Biochemist: The target is a bacterial four helix bundle protein: MNVGKDNIIVKKSYSFALGIIGLYKTLVENKKEFVLSKQMLRSGTSIGANINEAVTSESKKDFIHKLSIAVKEVRETGYWLNLLKDSEYITEENFN

The starting antibody Fv, with heavy (HC) and light (LC) chains each numbered sequentially, is: VH: EVQLVQSGAEVKKPGESLKISCKGSGYVSDKLWIGWVRQMPGKGLEWMGMILISPSIPRYSPSFQGQVTISADKSITTAYLQWSSLKASDTAMYYCARNEGRRGAVAVSPWGQGTLVTVSS VL: DIVMTQTPLSSPVTLGQPASISCRSSQSLVDSDGDQQLSWLQQRPGQPPRLLIYKGSNLFSGVPDRFSGSGAGTDFTLKISRVEAEDVGVYYCMQVLHVNTTFGGGTKVEIK

The predicted pose of the binder on its target:
């Protein structure tokens, strides 16, 4: 993992987490949705946390494990976002 | 079961670019870790780095950081190793191998068949 | 970096007799869970490497039980109880504890 690539993925995952937080606030305040949005918030912010831990790991086992968790959280976040879109709580633009 | 199929042998001149590939087949999981290993003629094995295919996250050996680019295309389950400017010292056999995280272990299996890269003027 | 040192460099063996290969690491290969993160690879002439042993002593699927691994910490041994013609090749130890994976220099096993 090179320095430029690591910084980019850490920055992108952090930026994604901030977007998830913003979407969470909108769902809670404007749409009064509290259940799916909470699941989305938890999984969406966990992506960046696990990536950040992985890039600093010297252990090969931990590196593989932490990124495997991050991949799982990406899939879970995608699932919640799809449910919110298909139930018309969010727009396609926000979904991306 | 996962199989790794590498691209064919390459004969190149110093200064040329090259991108060789390692395709996973017989596999449906998107948790595919591919490591790259160099074996110079008559020498032992050297770790170059590894990549998670999706989302394309590489980790380089310090000795190879900045010397090569490791990348992936998840749509065809393929990892790549590439040089922007080859040197004669890049002449070697290059292997890819799956790095599987198991409870309590990292298993490095299977291995691709190898790609021979020859760089000569 | 974790330096891996193999001995002997070459091991000529009479068919049907045992062979023993030593690997030493510059640091302990025991992880936080107590597992020995040492693997053994076989490379037959003209072929890619193949995994034989992982976690120091665990036999990989499809590998004959005449192969065994032992050792702990910094000292590891691969044994072949009865060498067969197909066992000719170079054997490498490999540490997988650190993300910067390193290999031993190799031990050539050949029939004399």
């Amino acid at each position: 993992m090179n320095v430029g690539k690591d910084n980019i993925i850490v920055k992108k995952s952090y930026s994604f987490a901030l977007g998830i937080i913003g979407l969470y606030k909108t769902l809670v305040e404007n749409k009064k949705e509290f259940v799916l949005s909470k699941q989305m918030l938890r999984s969406g912010t966990s992506i960046g946390a696990n990536i950040n831990e992985a890039v600093t790991s010297e252990s090969k086992k931990d590196f593989i494990h932490k990124l495997s968790i991050a991949v799982k959280e990406v899939r879970e976040t995608g699932y919640w976002l799809n449910l919110l879109k298909d139930s018309e709580y969010i727009t396609e633009e926000n979904f991306n | 079961e996962v199989q790794l199929v590498q691209s064919g042998a390459e004969v190149k001149k110093p200064g040329e670019s090259l991108k060789i590939s390692c395709k996973g087949s017989g596999y449906v999981s998107d948790k595919l870790w591919i490591g790259w290993v160099r074996q110079m003629p008559g020498k032992g094995l050297e770790w170059m780095g590894m990549i998670l295919i999706s989302p394309s996250i590489p980790r380089y050996s310090p000795s190879f950081q900045g010397q090569v680019t490791i990348s992936a295309d998840k749509s065809i389950t393929t990892a790549y190793l590439q040089w922007s400017s080859l040197k004669a010292s890049d002449t070697a056999m290059y292997y890819c191998a799956r790095n599987e995280g198991r409870r309590g272990a990292v298993a490095v299996s299977p291995w691709g068949q190898g790609t021979l890269v020859t760089v000569s003027s | 970096d974790i330096v891996m040192t193999q001995t002997p460099l070459s091991s000529p063996v009479t068919l049907g007799q045992p062979a023993s290969i030593s690997c030493r690491s510059s640091q302990s290969l025991v992880d936080s869970d107590g597992d020995q993160q040492l693997s053994w690879l076989q490379q037959r002439p003209g072929q890619p490497p193949r995994l034989l042993i992982y976690k120091g002593s665990n036999l990989f699927s499809g590998v004959p039980d005449r192969f065994s691994g032992s050792g702990a910490g910094t000292d590891f041994t691969l044994k072949i109880s009865r060498v067969e013609a197909e066992d000719v090749g170079v054997y490498y130890c490999m540490q997988v504890l650190h993300v910067n994976t390193t290999f031993g220099g190799g031990t050539k096993v050949e029939i004399k």

Structural biologist: All structures and effects here are computed predictions, with no experimental confirmation.

Biochemist: What does HC Asp30Trp/LC Leu97Gly do in the first round?

Structural biologist: Predicted binding is about the same. Beforehand, HC Asp30 in CDR-H1 forms a salt bridge with target Arg75, and LC Leu97 in CDR-L3 shares a backbone hydrogen bond with target Lys60. The variant cannot be placed reliably, so its contacts are unknown.

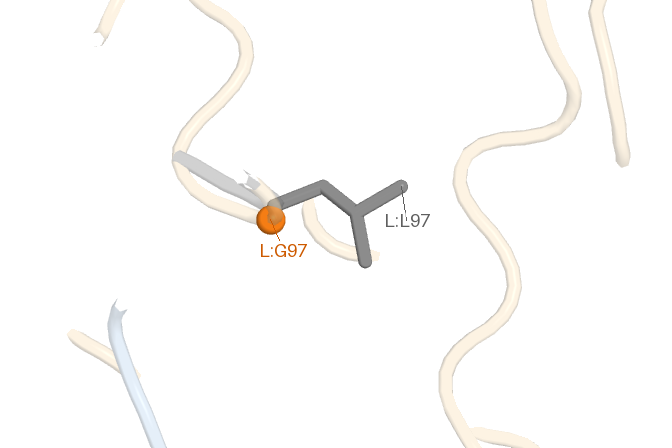
LC Leu97Gly, with the old side chain gray and the new orange; target residues, blue in close-ups, are too distant to appear. These views use one predicted model apiece and draw its polar contacts as dashes; the text follows the consensus of the predictions, so the two can differ.

Biochemist: And LC His98Gln, next door?

Structural biologist: It leaves predicted binding essentially unchanged. The histidine only grazes target Glu58 and Lys60, so there may be little to lose, though the glutamine's placement is uncertain.

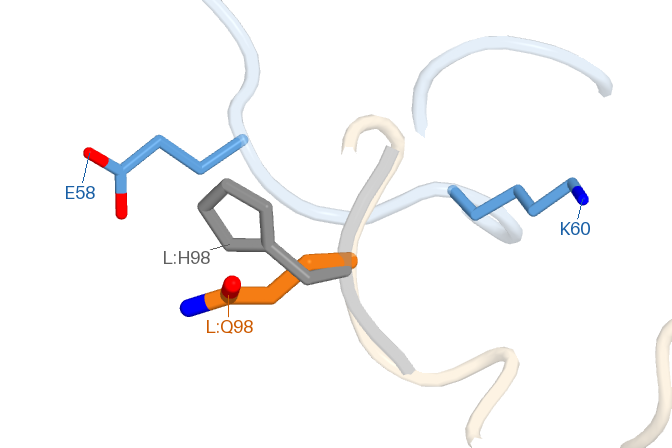
LC His98Gln beside target Glu58 and Lys60.

Biochemist: What about LC Leu97Glu?

Structural biologist: Again, predicted binding hardly moves. There is no dependable structure, but the leucine's contact runs through its backbone, which may explain why both glycine and glutamate are tolerated.

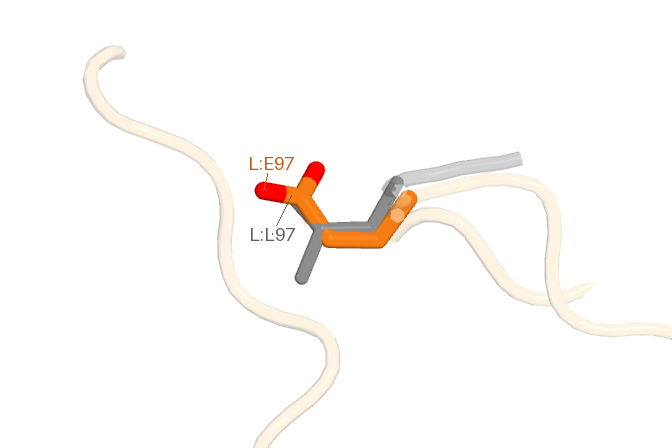
LC Leu97Glu, with no target residue near enough to draw.

Biochemist: How does HC Gly101Ile, in CDR-H3, fare?

Structural biologist: It is predicted to strengthen binding and becomes the template for further edits. Glycine merely brushes target Ile64, whereas isoleucine rests against Lys61, Ile64 and His65, probably burying helix surface that was uncovered. The HC Gly104 backbone also gains a hydrogen bond to target Lys61.

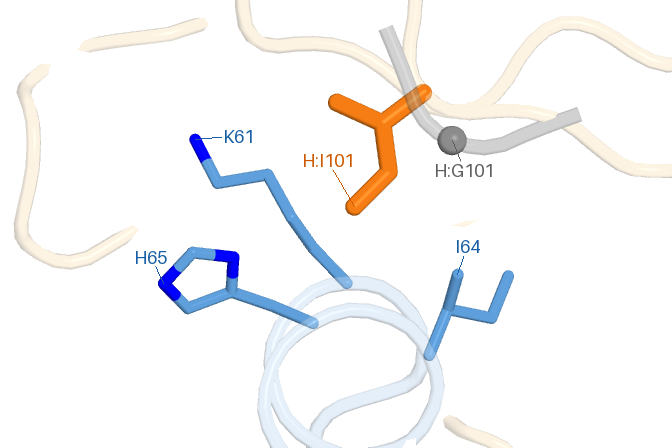
HC Gly101Ile with target Lys61, Ile64 and His65.

Biochemist: And HC Ile101Tyr/LC Asp33Trp on that template?

Structural biologist: Predicted binding is much weaker. The pair replaces both that isoleucine and a CDR-L1 aspartate that forms a salt bridge with target Lys61. Crowding or lost charge pairing could be responsible, but there is no trustworthy structure, and neither edit is isolated.

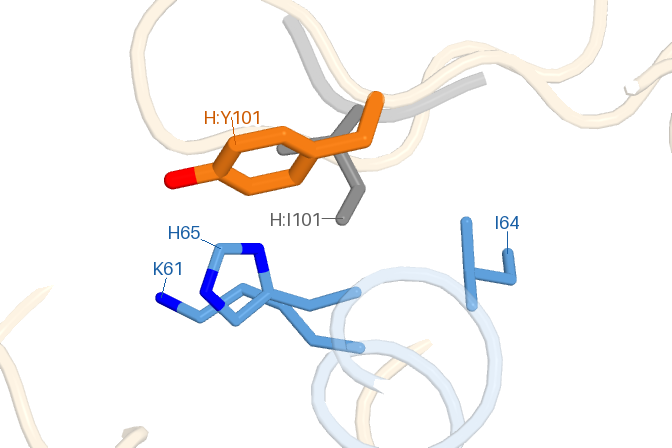
HC Ile101Tyr laid onto the earlier design's pose, with target Lys61, Ile64 and His65.

Biochemist: What happens with HC Trp33Leu in CDR-H1?

Structural biologist: It is predicted to bind about equally well. Tryptophan touches target Phe63, Ile64 and Leu67. Leucine keeps the first two while HC Leu52 picks up the third, perhaps compensating, although some neighbouring contacts disappear.

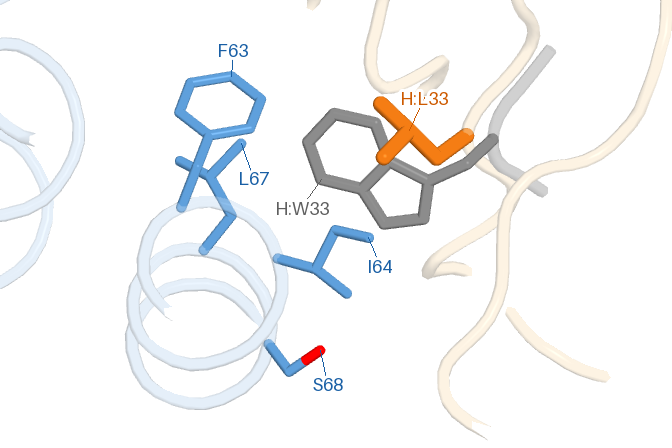
HC Trp33Leu with target Phe63, Ile64, Leu67 and Ser68.

Biochemist: And HC Asp30Glu/HC Gly104Glu?

Structural biologist: Predicted binding stays level. HC Glu30 preserves the salt bridge to target Arg75, and HC Glu104 keeps its backbone bond to target Lys61 while adding a salt bridge. The contacts don't explain why that brings no gain.

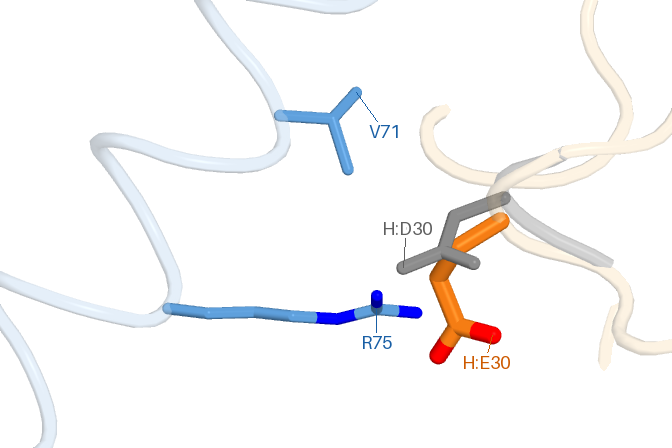
HC Asp30Glu with target Val71 and Arg75.

Biochemist: What does HC Pro55Leu do in CDR-H2?

Structural biologist: It is predicted to strengthen binding greatly, giving a new template. Proline scarcely reaches target Val71; leucine lies against both Ala70 and Val71. HC Lys31 also gains contact with target Ser68, and HC Leu52 with target Leu67. Fuller coverage of this largely nonpolar stretch is a likely reason.

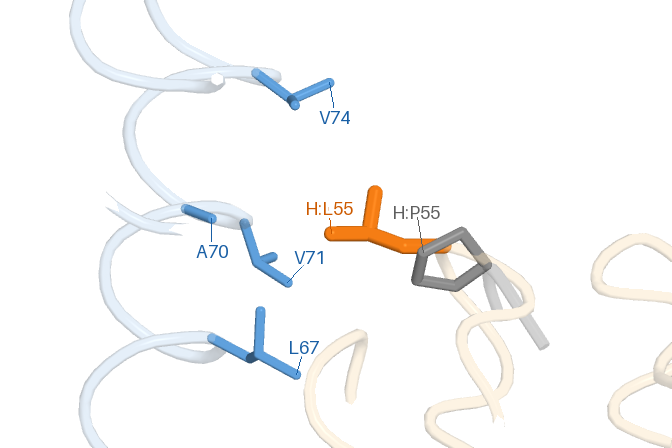
HC Pro55Leu with target Leu67, Ala70, Val71 and Val74.

Biochemist: How about HC Gly104Phe/LC Val99Asp?

Structural biologist: That variant is predicted to bind far worse. Both positions keep their backbone hydrogen bonds, but LC Asp99 in CDR-L3 loses the valine's contact with target Phe63. A charge beside that ring may be costly, though the new phenylalanine could share the blame. An added salt bridge from HC Arg59 to target Asp6 does not rescue it.

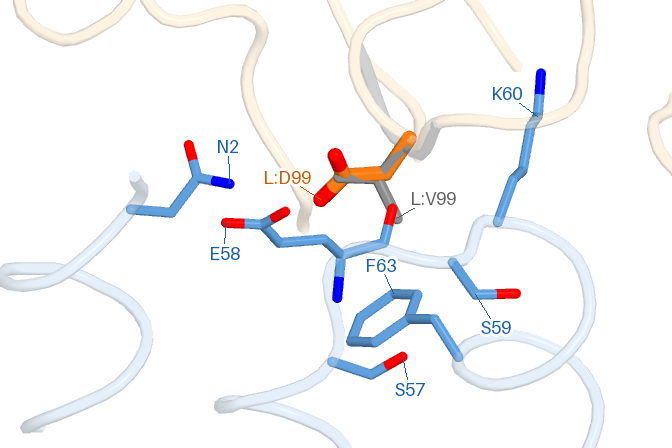
LC Val99Asp with target residues including Glu58, Lys60 and Phe63.

Biochemist: And HC Val106Tyr in CDR-H3?

Structural biologist: This edit is predicted to weaken binding. Valine nestles against target Lys60, Lys61 and Ile64. Tyrosine adds a hydrogen bond to Lys60 but leaves Lys61, which also loses its bond to HC Gly104. The ring may be too large for this spot.

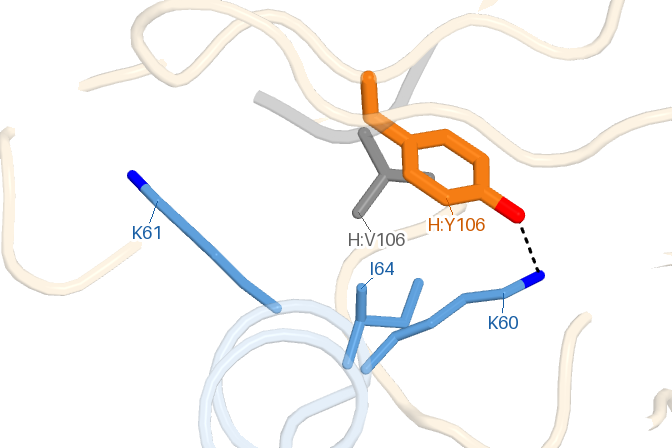
HC Val106Tyr with target Lys60, Lys61 and Ile64.

Biochemist: What comes of HC Ile101Asp/LC Val99His?

Structural biologist: Predicted binding is weaker. Aspartate only skims the helix surface that isoleucine covers, and histidine loses target Phe63. Both edits trade nonpolar packing for a more polar side chain, so either or both could be responsible.

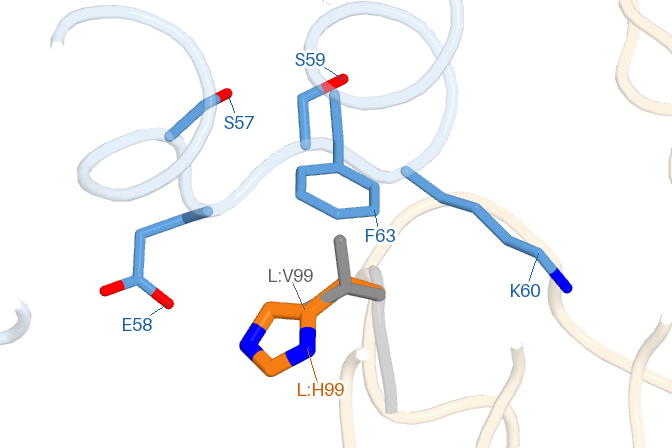
LC Val99His with target residues including Glu58, Lys60 and Phe63.

Biochemist: And LC Thr101Tyr, in CDR-L3?

Structural biologist: It is predicted to weaken binding sharply. Threonine hydrogen-bonds to target Lys60, which residues from both chains surround. Tyrosine plausibly cannot fit there, but the variant's structure is too uncertain to tell.

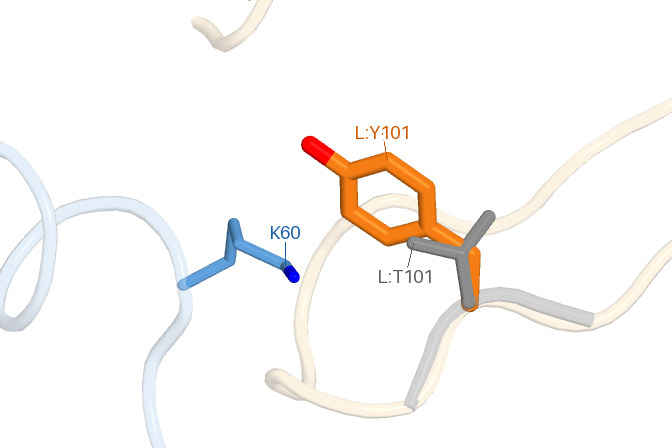
LC Thr101Tyr with target Lys60.

Biochemist: What about HC Met50Trp in CDR-H2?

Structural biologist: The variant is predicted to bind worse. Methionine contacts target Lys60 and Phe63. Tryptophan reaches Ile64 too, but HC Ile101 loses target His65, so the extra bulk may disturb nearby packing.

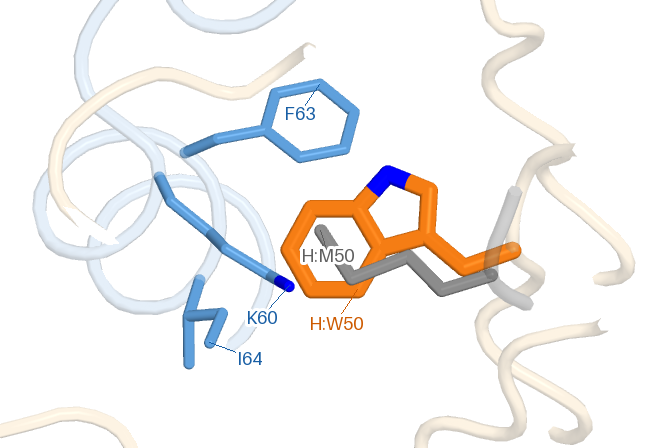
HC Met50Trp with target Lys60, Phe63 and Ile64.

Biochemist: How does the round with HC Trp33Phe/LC His98Gln go?

Structural biologist: Predicted binding is stronger, and both edits enter the template. Phenylalanine retains target Ile64 and Leu67 but releases Phe63, while glutamine loosens the contact with target Glu58. Those changes don't explain the gain. The LC edit alone is neutral in the starting design, which hints at the phenylalanine, but the background differs.

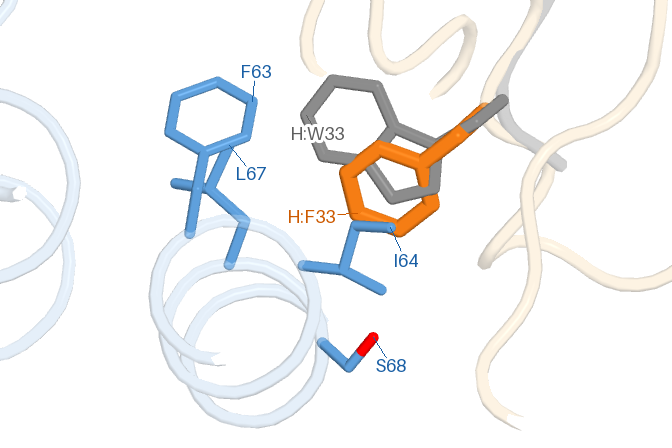
HC Trp33Phe with target Phe63, Ile64, Leu67 and Ser68.

Biochemist: And HC Leu55Tyr?

Structural biologist: It is predicted to weaken binding. Tyrosine keeps target Val71 and adds Val74, but HC Leu52 loses target Val71 and HC Ile57 loses target Ile51. The longer reach seems to cost the rest of the loop its fit.

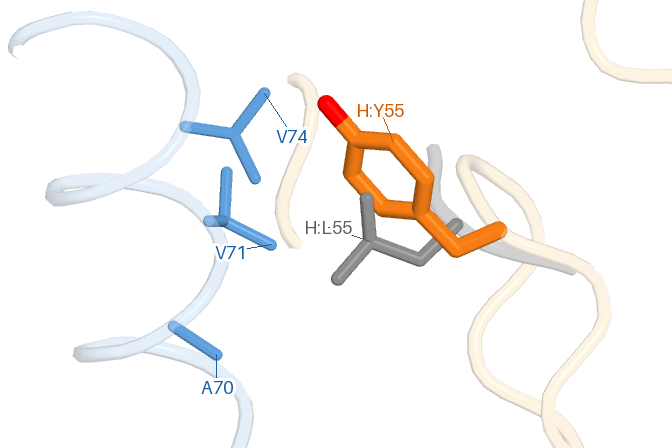
HC Leu55Tyr with target Ala70, Val71 and Val74.

Biochemist: What about HC Leu55Tyr/HC Arg59Leu?

Structural biologist: Predicted binding is far weaker than the template's. HC Leu59 still touches target Phe63 and adds Val3, but cannot make arginine's hydrogen bond to the target Ser57 backbone. Since the tyrosine alone costs less, losing arginine probably adds to the damage.

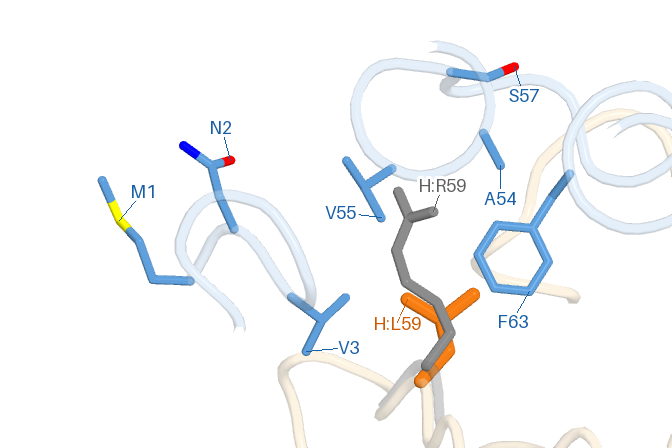
HC Arg59Leu with target residues including Val3, Ser57 and Phe63.

Biochemist: And HC Ile101Leu/HC Val108Ile?

Structural biologist: There is no appreciable change in predicted binding. Leucine covers target Lys61, Ile64 and His65 just as isoleucine does, and either residue at HC 108 only grazes target Lys60.

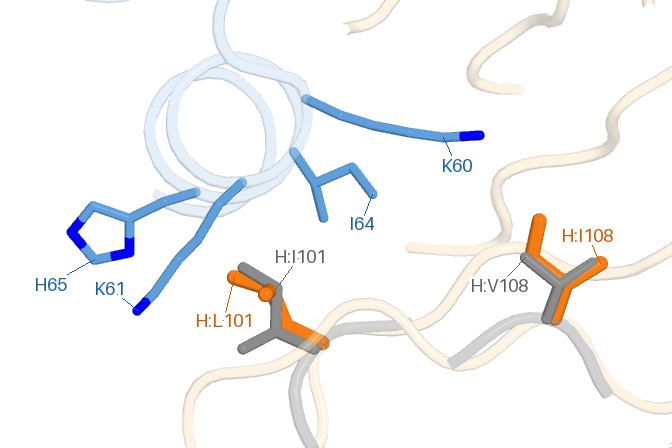
HC Ile101Leu/HC Val108Ile with target Lys60, Lys61, Ile64 and His65.

Biochemist: What does HC Asn99Glu/LC Asn58Ile do?

Structural biologist: It is predicted to bind much like the template. In CDR-H3, glutamate turns a hydrogen bond with target Lys60 into a salt bridge, but HC Trp47 and HC Met50 lose that lysine, possibly cancelling the benefit. LC 58, in CDR-L2, has no consistent target contact either way.

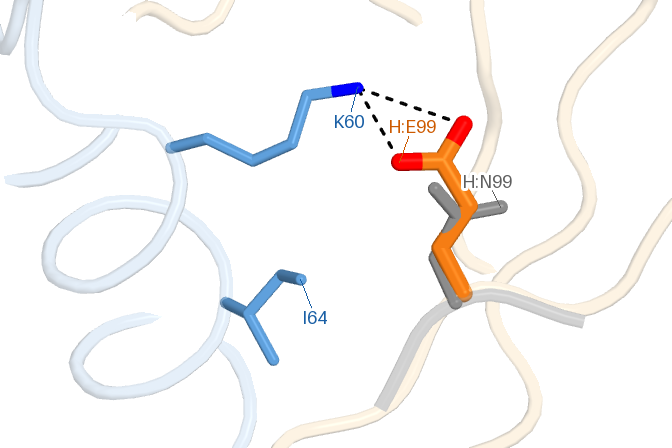
HC Asn99Glu with target Lys60 and Ile64.

Biochemist: Which design comes out best overall?

Structural biologist: The one carrying HC Trp33Phe/HC Pro55Leu/HC Gly101Ile/LC His98Gln. It is predicted to bind far better than the start, with moderate confidence in the modelled interface: VH: EVQLVQSGAEVKKPGESLKISCKGSGYVSDKLFIGWVRQMPGKGLEWMGMILISLSIPRYSPSFQGQVTISADKSITTAYLQWSSLKASDTAMYYCARNEIRRGAVAVSPWGQGTLVTVSS VL: DIVMTQTPLSSPVTLGQPASISCRSSQSLVDSDGDQQLSWLQQRPGQPPRLLIYKGSNLFSGVPDRFSGSGAGTDFTLKISRVEAEDVGVYYCMQVLQVNTTFGGGTKVEIK

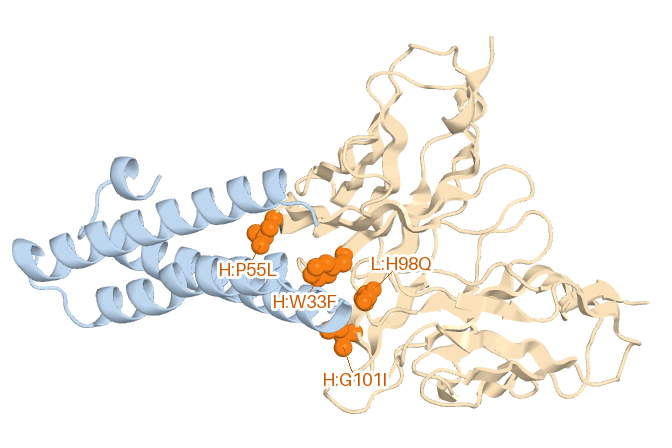
The whole final complex, with the target pale blue, the binder pale orange and side chains that differ from the start as orange spheres.

Biochemist: So what does this target want from a binder?

Structural biologist: The predictions favor medium-sized nonpolar side chains along the target helix from Ile64 to Val71: isoleucine or leucine at HC 101, leucine at HC 55 and, less certainly, phenylalanine at HC 33. Around target Lys60 and Phe63, they favor keeping HC Met50, HC Val106 and probably LC Val99.

They also favor polar partners: LC Thr101 and asparagine or glutamate at HC 99 for target Lys60, and HC Arg59 for the target Ser57 backbone. The best design also pairs LC Asp31, Asp33 and Asp35 with target Lys61, and HC Asp30 with target Arg75, though variants with extra salt bridges show no predicted gain. The predictions argue against large aromatics at HC 50, HC 55, HC 106 and LC 101 and, from paired edits only, against polar replacements for HC Ile101 and LC Val99.